Client: Which surface does my antibody Fv cover on its target, a polymerase beta nucleotidyltransferase domain-containing protein?

Target: MEMIKNREFDEILSDFAKNENAKIFIFGSRARGDNYPASDIDIGILFEPGSADARFKISLIKEKFENSNIPQKVDVVNLNEVSENFKSEIMRDAVPWKG

Starting heavy chain (HC) and light chain (LC): VH: EVQLQQSGPELVKPGASVKMSCKASGYIFTDANMHWVKQKPGQGLEWIGYIIPYSGDTKYNEKFKGKATLTSDKSSSTAYMELSSLTSEDSAVYYCARGKRMGYWGQGTLVTVSA VL: DIVMTQSPATLSVTPGDRVSLSCRASQSIGNNLHWYRQKSHESPRLLIKYASELVSGIPSRFSGSGSGSDFTLSINSVEPEDVGVYYCQNHNSYSTTFGSGTKLEIK

Structure prediction before any mutation:
């Protein structure tokens, strides 16, 4: 996987990881290593059981990415809400984000 | 509601400096980066740079290095831009805009440089 | 340096017309192209992000298409309130560039 070198990207995810009981994954072309520099960044979030307001929390982190200077579009997916087939496809190539 | 309120118009002499403000409300000031944009009368938009209020880090369009200085004050949720060594080429409306896709803009600050 | 070229410079139309505004980047920028409208004496307003995503609150008569280096903003039935200057914008790495603008007028 090509590392995403962006201080704001790491800060946003670190702040999220500190405040939420959730696992964060990179998936898609960047996880497979077949991405281009301009490719979207695909993030999967797996919330622990009993987590509240997941949709609101996803909306907030999307807004933080939009208000940053990260050039790429950042897509954030709630892994608790996708179909089991889609989750299996994502997790096949997904790489844990260290946090 | 997100709002960016800019300081009022400035009439200044060549060679002077001017400092304008952009007061943010309706969101957490350090959660969004602030961009500045120049527009000369009847002309297009020209990006000046941005500031990251969380860290104070800045980036400038090379054309504006040495001309513009961006700062911010977390306690007042206010971003500032100072323009130095003013000439008639600096006469313009200056906007602050939140985030890289500039979804929220201030109303603009008119700067007129006149002898 | 990326140059954003918009055409036409001025477009005069009748209300109800379908119009298309062109933006061309000097090199490929993927989908990192955003569209703004600036009405007279107002701040610019974001209409479309990432080439084709309509911003919340913007009328559905606006749409965007394209990727790479050629982009189009379309208005399927122009209304008098659509008068203004339309700008495309790219932000890539730490560089932000606006196009020269297309002025939309009502005949």
């Amino acid at each position: 996987m090509e590392m995403i070198k962006n201080r704001e990207f790491d800060e946003i995810l670190s702040d999220f990881a500190k405040n939420e009981n959730a696992k964060i994954f990179i998936f898609g072309s960047r996880a497979r290593g077949d991405n281009y520099p301009a490719s979207d960044i695909d993030i999967g979030i797996l919330f622990e059981p009993g987590s509240a307001d997941a949709r609101f929390k996803i909306s907030l982190i999307k807004e933080k990415f939009e208000n940053s200077n990260i050039p790429q579009k950042v897509d954030v997916v709630n892994l608790n809400e996708v179909s089991e087939n889609f989750k299996s496809e994502i997790m096949r190539d997904a790489v844990p984000w260290k946090g | 509601e997100v709002q960016l309120q800019q300081s009022g118009p400035e009439l200044v002499k060549p060679g002077a400096s001017v400092k304008m403000s952009c007061k943010a409300s309706g969101y957490i000031f350090t959660d969004a980066n602030m961009h500045w944009v120049k527009q000369k009368p009847g002309q297009g938009l020209e990006w000046i740079g941005y500031i990251i209020p969380y860290s104070g880090d800045t980036k400038y369009n090379e054309k504006f290095k040495g001309k513009a200085t961006l700062t911010s004050d977390k306690s007042s949720s206010t971003a500032y831009m100072e323009l130095s060594s003013l000439t008639s080429e600096d006469s313009a409306v200056y906007y602050c805009a939140r985030g890289k896709r500039m979804g929220y803009w201030g109303q603009g600050t008119l700067v007129t440089v006149s002898a | 340096d990326i140059v954003m070229t918009q055409s036409p410079a001025t477009l005069s139309v009748t209300p109800g017309d379908r119009v298309s505004l062109s933006c061309r980047a000097s090199q490929s920028i993927g989908n990192n192209l955003h569209w703004y409208r600036q009405k007279s004496h107002e701040s610019p307003r974001l209409l479309i992000k990432y080439a084709s995503e309509l911003v919340s609150g913007i009328p559905s008569r606006f749409s965007g298409s394209g990727s790479g280096s050629d982009f189009t903003l379309s208005i399927n039935s122009v209304e008098p309130e659509d008068v203004g200057v339309y700008y495309c914008q790219n932000h890539n790495s730490y560089s932000t560039t606006f196009g020269s603008g297309t002025k939309l007028e009502i005949k």

Consultant: It covers a charged, polar patch: Arg7 and Glu8 on one target helix, Glu63 to Asn67 on another, and the loop running on to Lys73. Numbering is sequential along each chain, and antibody residues carry HC or LC. The structures are computed, and each change's effect is inferred from a prediction of the interface, not measured.

Client: What is the expected effect of HC aspartate 57 to asparagine?

Consultant: It is expected to diminish binding sharply. This CDR-H2 aspartate forms a salt bridge with target Arg7. Asparagine keeps the shape but lacks the charge, which probably matters, though the variant has no reliable pose to inspect.

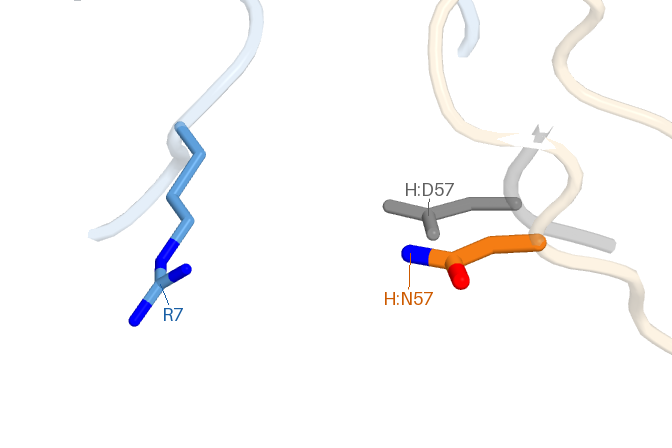
HC aspartate 57 to asparagine beside target Arg7, with the old side chain gray, the new one orange and the target blue. Only one of the repeated predictions is pictured each time, with dashes for its possible hydrogen bonds; the description keeps to bonds found in a majority of the models.

Client: Would ordering HC arginine 101 to valine give me a better binder?

Consultant: No, a predicted equivalent. In CDR-H3, arginine makes a salt bridge and a backbone hydrogen bond with target Glu66, which valine only grazes. HC Lys100 gains bonds to the backbone of target Phe65 and Glu66, perhaps offsetting this and other losses. Arginine stays.

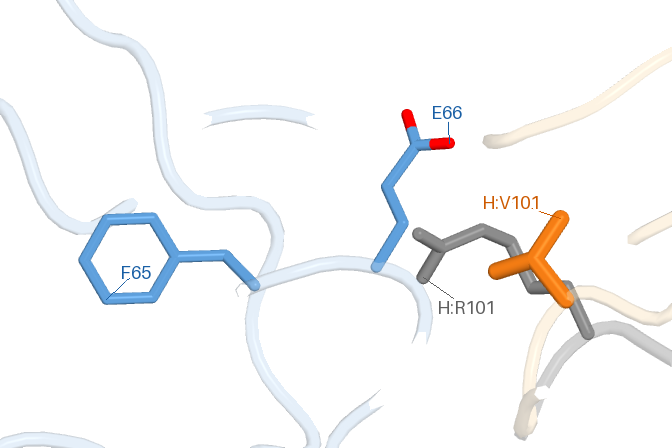
HC arginine 101 to valine, with target Phe65 and Glu66.

Client: Is the HC tyrosine 50 to tryptophan variant stronger than the current lead?

Consultant: No, it is predicted to be weaker. This CDR-H2 tyrosine rests against target Asn69. The broader ring may fit poorly, but without a dependable pose that is a guess.

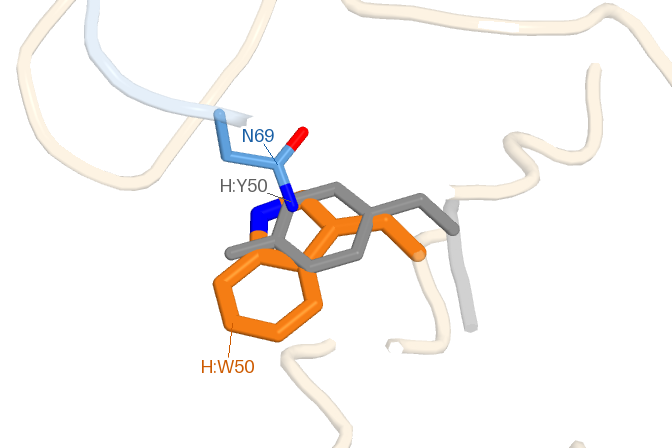
HC tyrosine 50 to tryptophan, with target Asn69.

Client: Do HC tyrosine 54 to arginine, HC serine 55 to tyrosine and LC asparagine 32 to isoleucine together sacrifice strength?

Consultant: No, predicted strength improves, and this becomes the current lead. All three old residues only brush the target. In CDR-H2, HC Tyr55 now lies against target Arg7 and Glu11, hydrogen bonding to the latter, while HC Arg54 just reaches Asp15. In CDR-L1, LC Ile32 nestles against target Ala38, Pro71 and Gln72. Fuller packing plausibly helps, but no single change can claim the credit.

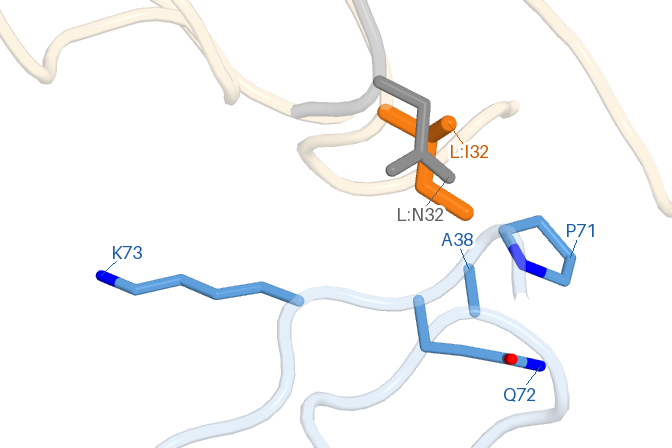
LC asparagine 32 to isoleucine, with target Ala38, Pro71, Gln72 and Lys73.

Client: Is binding lost with HC aspartate 31 to tyrosine, LC tyrosine 50 to valine and LC histidine 91 to tryptophan?

Consultant: Yes, predicted binding declines. HC Tyr31 packs against target Lys64, and LC Trp91 adds Asn69 to histidine's contact with Pro71. However, LC Tyr50 in CDR-L2 bonds to the backbone of target Pro71 and Gln72 and covers Gln72 and Lys73, whereas valine only skims Lys73. That loss may outweigh the gains, though this step cannot separate them.

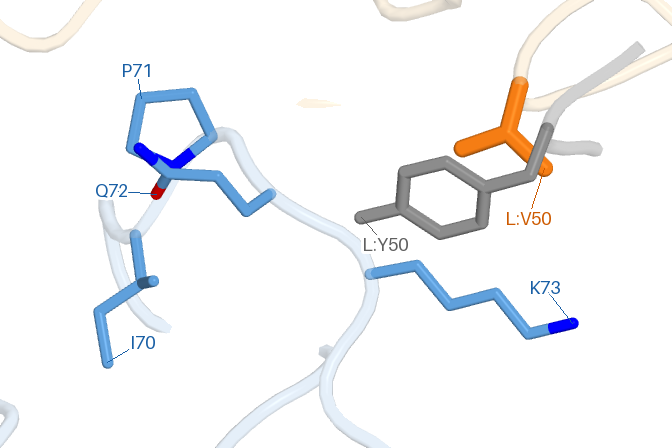
LC tyrosine 50 to valine, with target Ile70, Pro71, Gln72 and Lys73.

Client: What should I expect from HC tyrosine 55 to serine, LC asparagine 31 to serine and LC histidine 91 to leucine?

Consultant: Greatly diminished binding is expected, and no credible pose emerges. The changes remove the tyrosine on target Arg7 and Glu11, the asparagine hydrogen bonded to Asp40, and the histidine against Pro71. Short serines probably cannot span those gaps, but the blame cannot be divided.

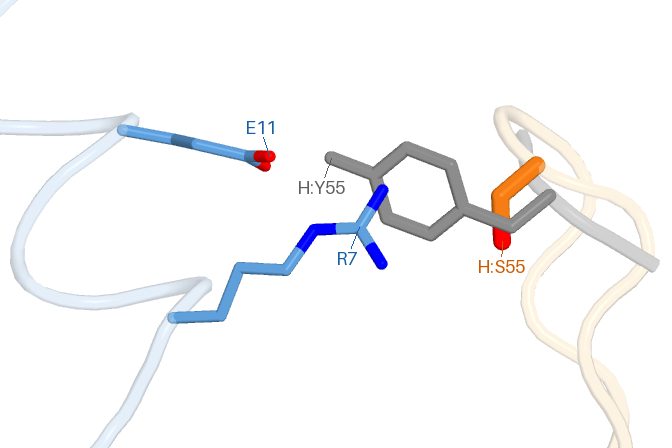
HC tyrosine 55 to serine, with target Arg7 and Glu11.

Client: Would HC asparagine 33 to tyrosine give me a better binder?

Consultant: No, a worse one is predicted. This CDR-H1 asparagine hydrogen bonds to target Glu8 and pairs backbone to backbone with Asn67. Tyrosine leans on Glu8 and Asn69 but makes neither bond, suggesting that bulk is a poor substitute here.

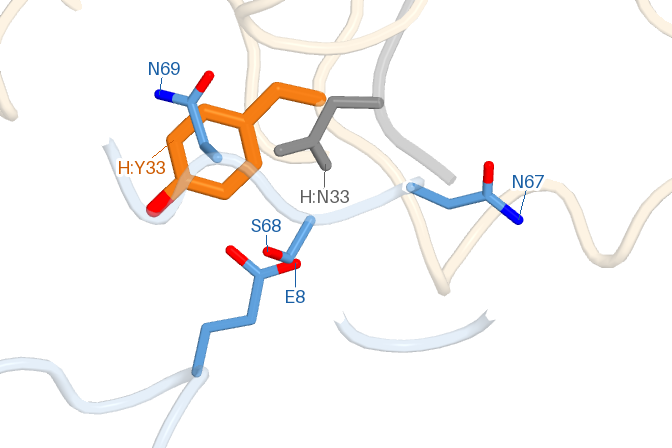
HC asparagine 33 to tyrosine, with target Glu8, Asn67, Ser68 and Asn69.

Client: Is HC tyrosine 50 to arginine stronger than the current lead?

Consultant: No, it is modelled as equivalent, so tyrosine stays. Arginine replaces packing on target Asn69 with a hydrogen bond, while HC Asn33 loses its bond to target Glu8. A flexible side chain seems easier to accommodate here than tryptophan.

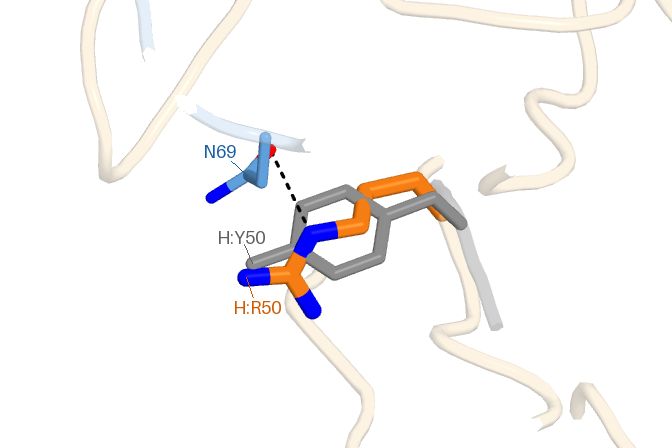
HC tyrosine 50 to arginine, with target Asn69.

Client: Does LC asparagine 92 to glutamate sacrifice strength?

Consultant: No, predicted strength is preserved. Either residue at this CDR-L3 position hardly meets target Pro71, so the new charge has no evident partner. Hydrogen bonds appear elsewhere, to target Asn69 and Gln72, without a net benefit, and the change is not kept.

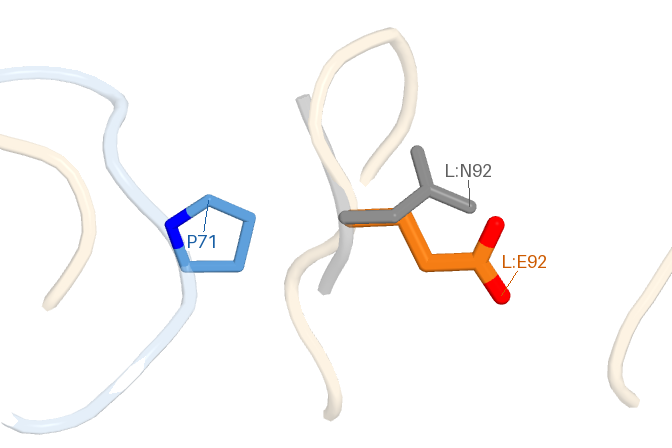
LC asparagine 92 to glutamate, with target Pro71.

Client: Is binding lost with HC arginine 101 to lysine?

Consultant: No, it is predicted to be preserved. Lysine, also long and positive, reproduces the salt bridge, packing and backbone bond with target Glu66. The current lead keeps arginine.

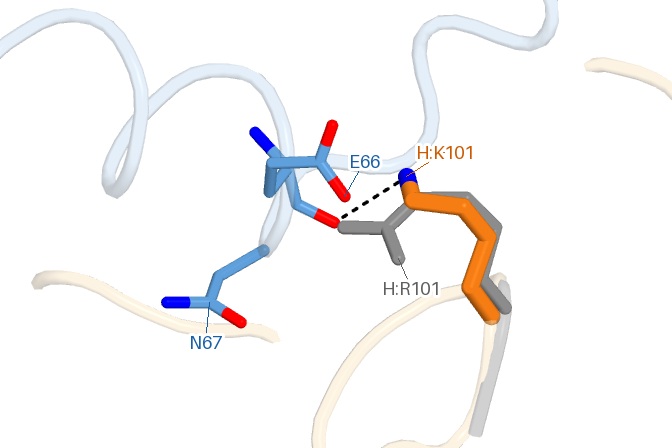
HC arginine 101 to lysine, with target Glu66 and Asn67.

Client: What is the expected effect of HC aspartate 31 to asparagine?

Consultant: It is expected to enhance binding, and it joins the current lead. This CDR-H1 aspartate only grazes target Lys64 and Asn67, while asparagine settles against Lys64. Shedding a negative charge may suit a helix that also carries Glu63 and Glu66. The gain comes despite HC Arg54 now sitting near the like charge of target Lys64.

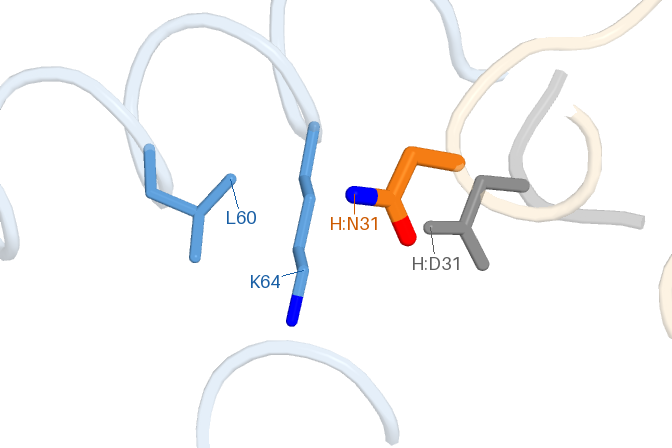
HC aspartate 31 to asparagine, with target Leu60 and Lys64.

Client: Would ordering HC arginine 98 to isoleucine, LC tyrosine 50 to lysine and LC asparagine 92 to aspartate give me a better binder?

Consultant: No, the prediction is a far worse binder, with no trustworthy pose. HC Arg98 in CDR-H3 forms a salt bridge with target Glu63 and a hydrogen bond with Asn67, which isoleucine's side chain cannot do. LC Lys50 would put a positive charge by target Lys73, where the tyrosine packs. Both are likelier causes than the peripheral LC Asp92, but neither is isolated.

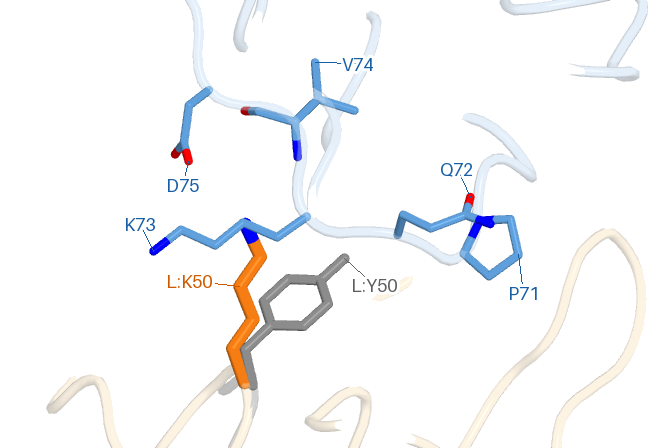
LC tyrosine 50 to lysine, laid onto the earlier design's pose, with target Pro71, Gln72, Lys73, Val74 and Asp75.

Client: Is the HC tyrosine 27 to histidine variant stronger?

Consultant: No, it is predicted to be weaker. Histidine packs and hydrogen bonds with target Glu63, which tyrosine scarcely reaches. However, its CDR-H1 neighbours HC Asn31 and HC Ala32 lose their hold on target Lys64 and Asn67. The tyrosine may support the loop's shape, though with other contacts gained too, the explanation is uncertain.

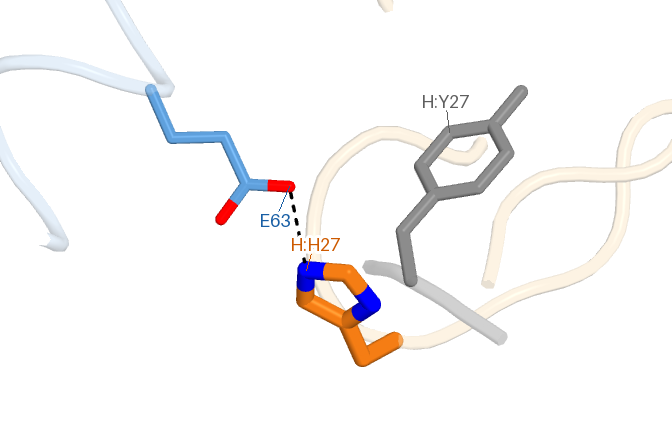
HC tyrosine 27 to histidine, with target Glu63.

Client: Does LC isoleucine 29 to valine sacrifice strength?

Consultant: No, computed strength is preserved. Both residues have only marginal contact with target Ala38, so trimming one carbon from this CDR-L1 position seems to matter little. Isoleucine stays.

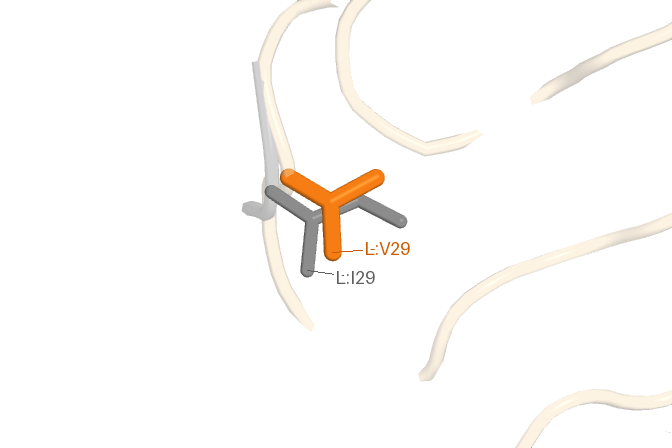
LC isoleucine 29 to valine, with no target residue close enough to be drawn.

Client: Is binding lost with HC arginine 101 to valine, this time on the current lead?

Consultant: No, a large gain is predicted, and valine is carried forward. It gives up arginine's salt bridge and backbone bond but now packs against target Glu66, as does LC Lys49. HC Arg54 leaves target Lys64 and forms a salt bridge with Asp15, and HC Ile52 meets target Glu8, although LC Tyr50 loses backbone bonds. The smaller residue may let the interface reseat. Since the same change is neutral in the starting design, the benefit apparently depends on the changes adopted since.

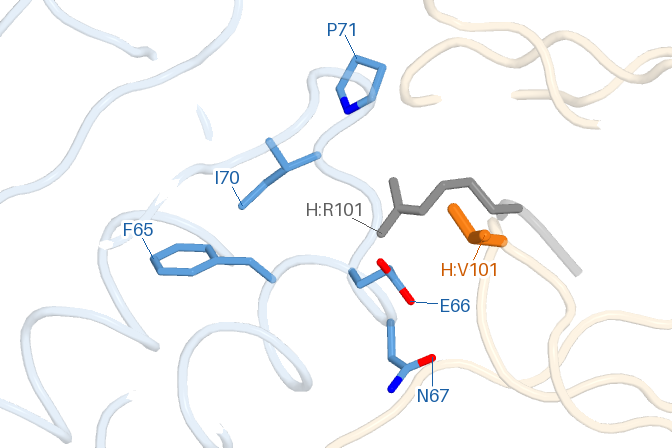
HC arginine 101 to valine, with target Phe65, Glu66, Asn67, Ile70 and Pro71.

Client: What is the expected effect of HC aspartate 57 to asparagine, LC tyrosine 50 to glutamate and LC asparagine 92 to glutamine?

Consultant: They are expected to diminish binding greatly. HC Asn57 loses the salt bridge to target Arg7. LC Glu50 gives up target Gln72 and touches Lys73 without forming a salt bridge, while LC Gln92 remains peripheral. The first change is damaging alone in the starting design, so it probably contributes here.

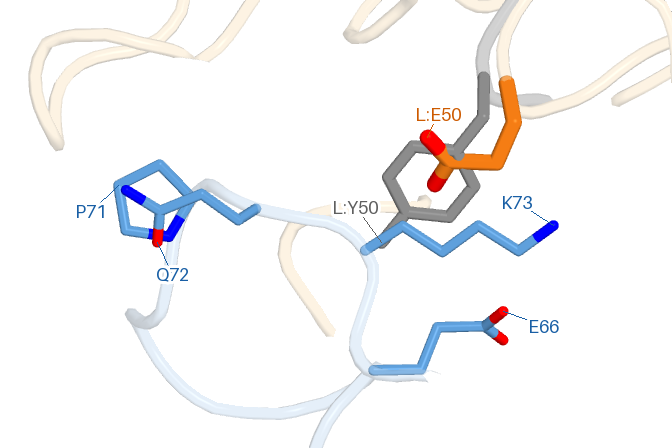
LC tyrosine 50 to glutamate, with target Glu66, Pro71, Gln72 and Lys73.

Client: Would HC alanine 32 to threonine give me a better binder?

Consultant: No, a much worse one is predicted. Both residues pack against target Asn67, but with threonine, HC Asn31 loses target Lys64 and HC Tyr50 loses target Asn69. The branched side chain probably crowds a snug spot in CDR-H1 and shifts its surroundings.

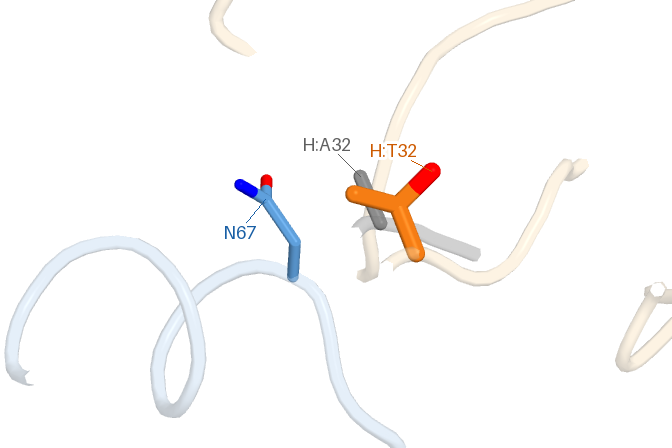
HC alanine 32 to threonine, with target Asn67.

Client: Is a variant with HC tyrosine 55 to threonine, HC valine 101 to threonine and LC isoleucine 32 to asparagine stronger than the current lead?

Consultant: No, it is predicted to be far weaker. HC Thr55 loses steady contact with target Arg7 and Glu11. HC Thr101 keeps its packing on target Glu66 and adds a hydrogen bond. LC Asn32 trades packing on target Ala38, Pro71 and Gln72 for a bond to the Pro71 backbone. The new bonds seemingly cannot replace the lost packing, though the individual costs are unknown.

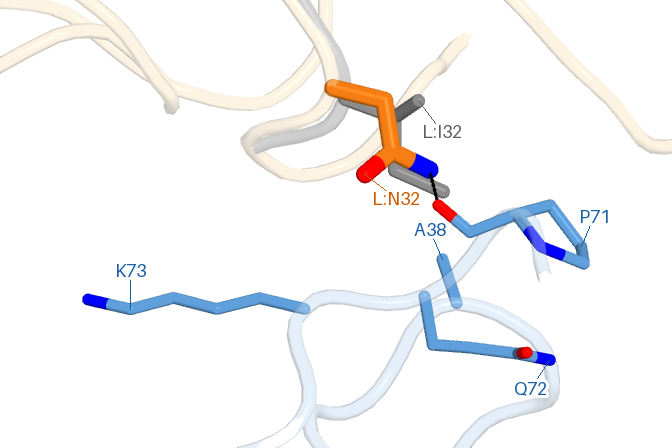
LC isoleucine 32 to asparagine, with target Ala38, Pro71, Gln72 and Lys73.

Client: Which design comes out best overall?

Consultant: The one carrying HC Asn31, Arg54, Tyr55 and Val101 with LC Ile32. It has a confidently modelled interface and is predicted to bind far better than the start.

Final sequences: VH: EVQLQQSGPELVKPGASVKMSCKASGYIFTNANMHWVKQKPGQGLEWIGYIIPRYGDTKYNEKFKGKATLTSDKSSSTAYMELSSLTSEDSAVYYCARGKVMGYWGQGTLVTVSA VL: DIVMTQSPATLSVTPGDRVSLSCRASQSIGNILHWYRQKSHESPRLLIKYASELVSGIPSRFSGSGSGSDFTLSINSVEPEDVGVYYCQNHNSYSTTFGSGTKLEIK

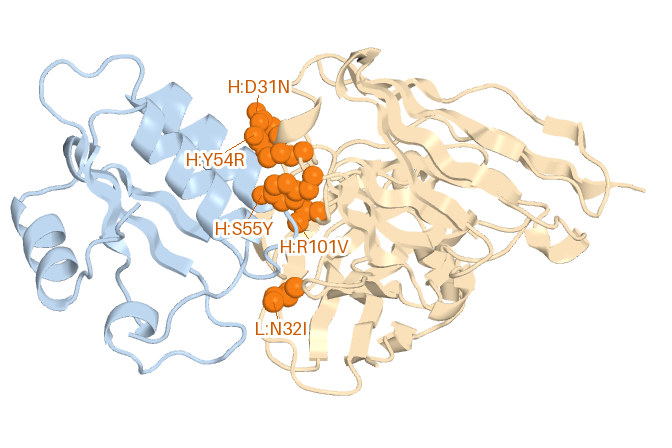
The whole final complex, with the target pale blue, the binder pale orange and the side chains that differ from the start as orange spheres.

Client: So what does this target want from a binder?

Consultant: The predictions favor matched charges combined with close packing. On the target's first helix, Arg7 wants a negative partner, HC Asp57. The best design also lays HC Tyr55 across target Arg7 and Glu11 and pairs HC Arg54 with Glu11 and Asp15, though neither is tested alone.

Along the other helix, the predictions favor compact residues: neutral HC Asn31 at target Lys64, tiny HC Ala32 at Asn67, HC Asn33 bonding to Asn67 and Glu8, and, in this setting, HC Val101 at Glu66. HC Arg98 and framework LC Lys49 supply positive partners for target Glu63 and Glu66.

On the following loop, HC Lys100 bonds to the target backbone, HC Tyr50 meets Asn69, LC Ile32 and LC Tyr50 cover Pro71 to Lys73, and LC Glu53 pairs with Lys73.

The predictions argue against neutralizing HC Asp57, enlarging HC Ala32 or Asn33, and placing tryptophan at HC 50 or histidine at HC 27. Every combination that removes HC Tyr55 or LC Tyr50 also fares worse. An added hydrogen bond is not enough to make a change favorable if the surrounding packing is lost.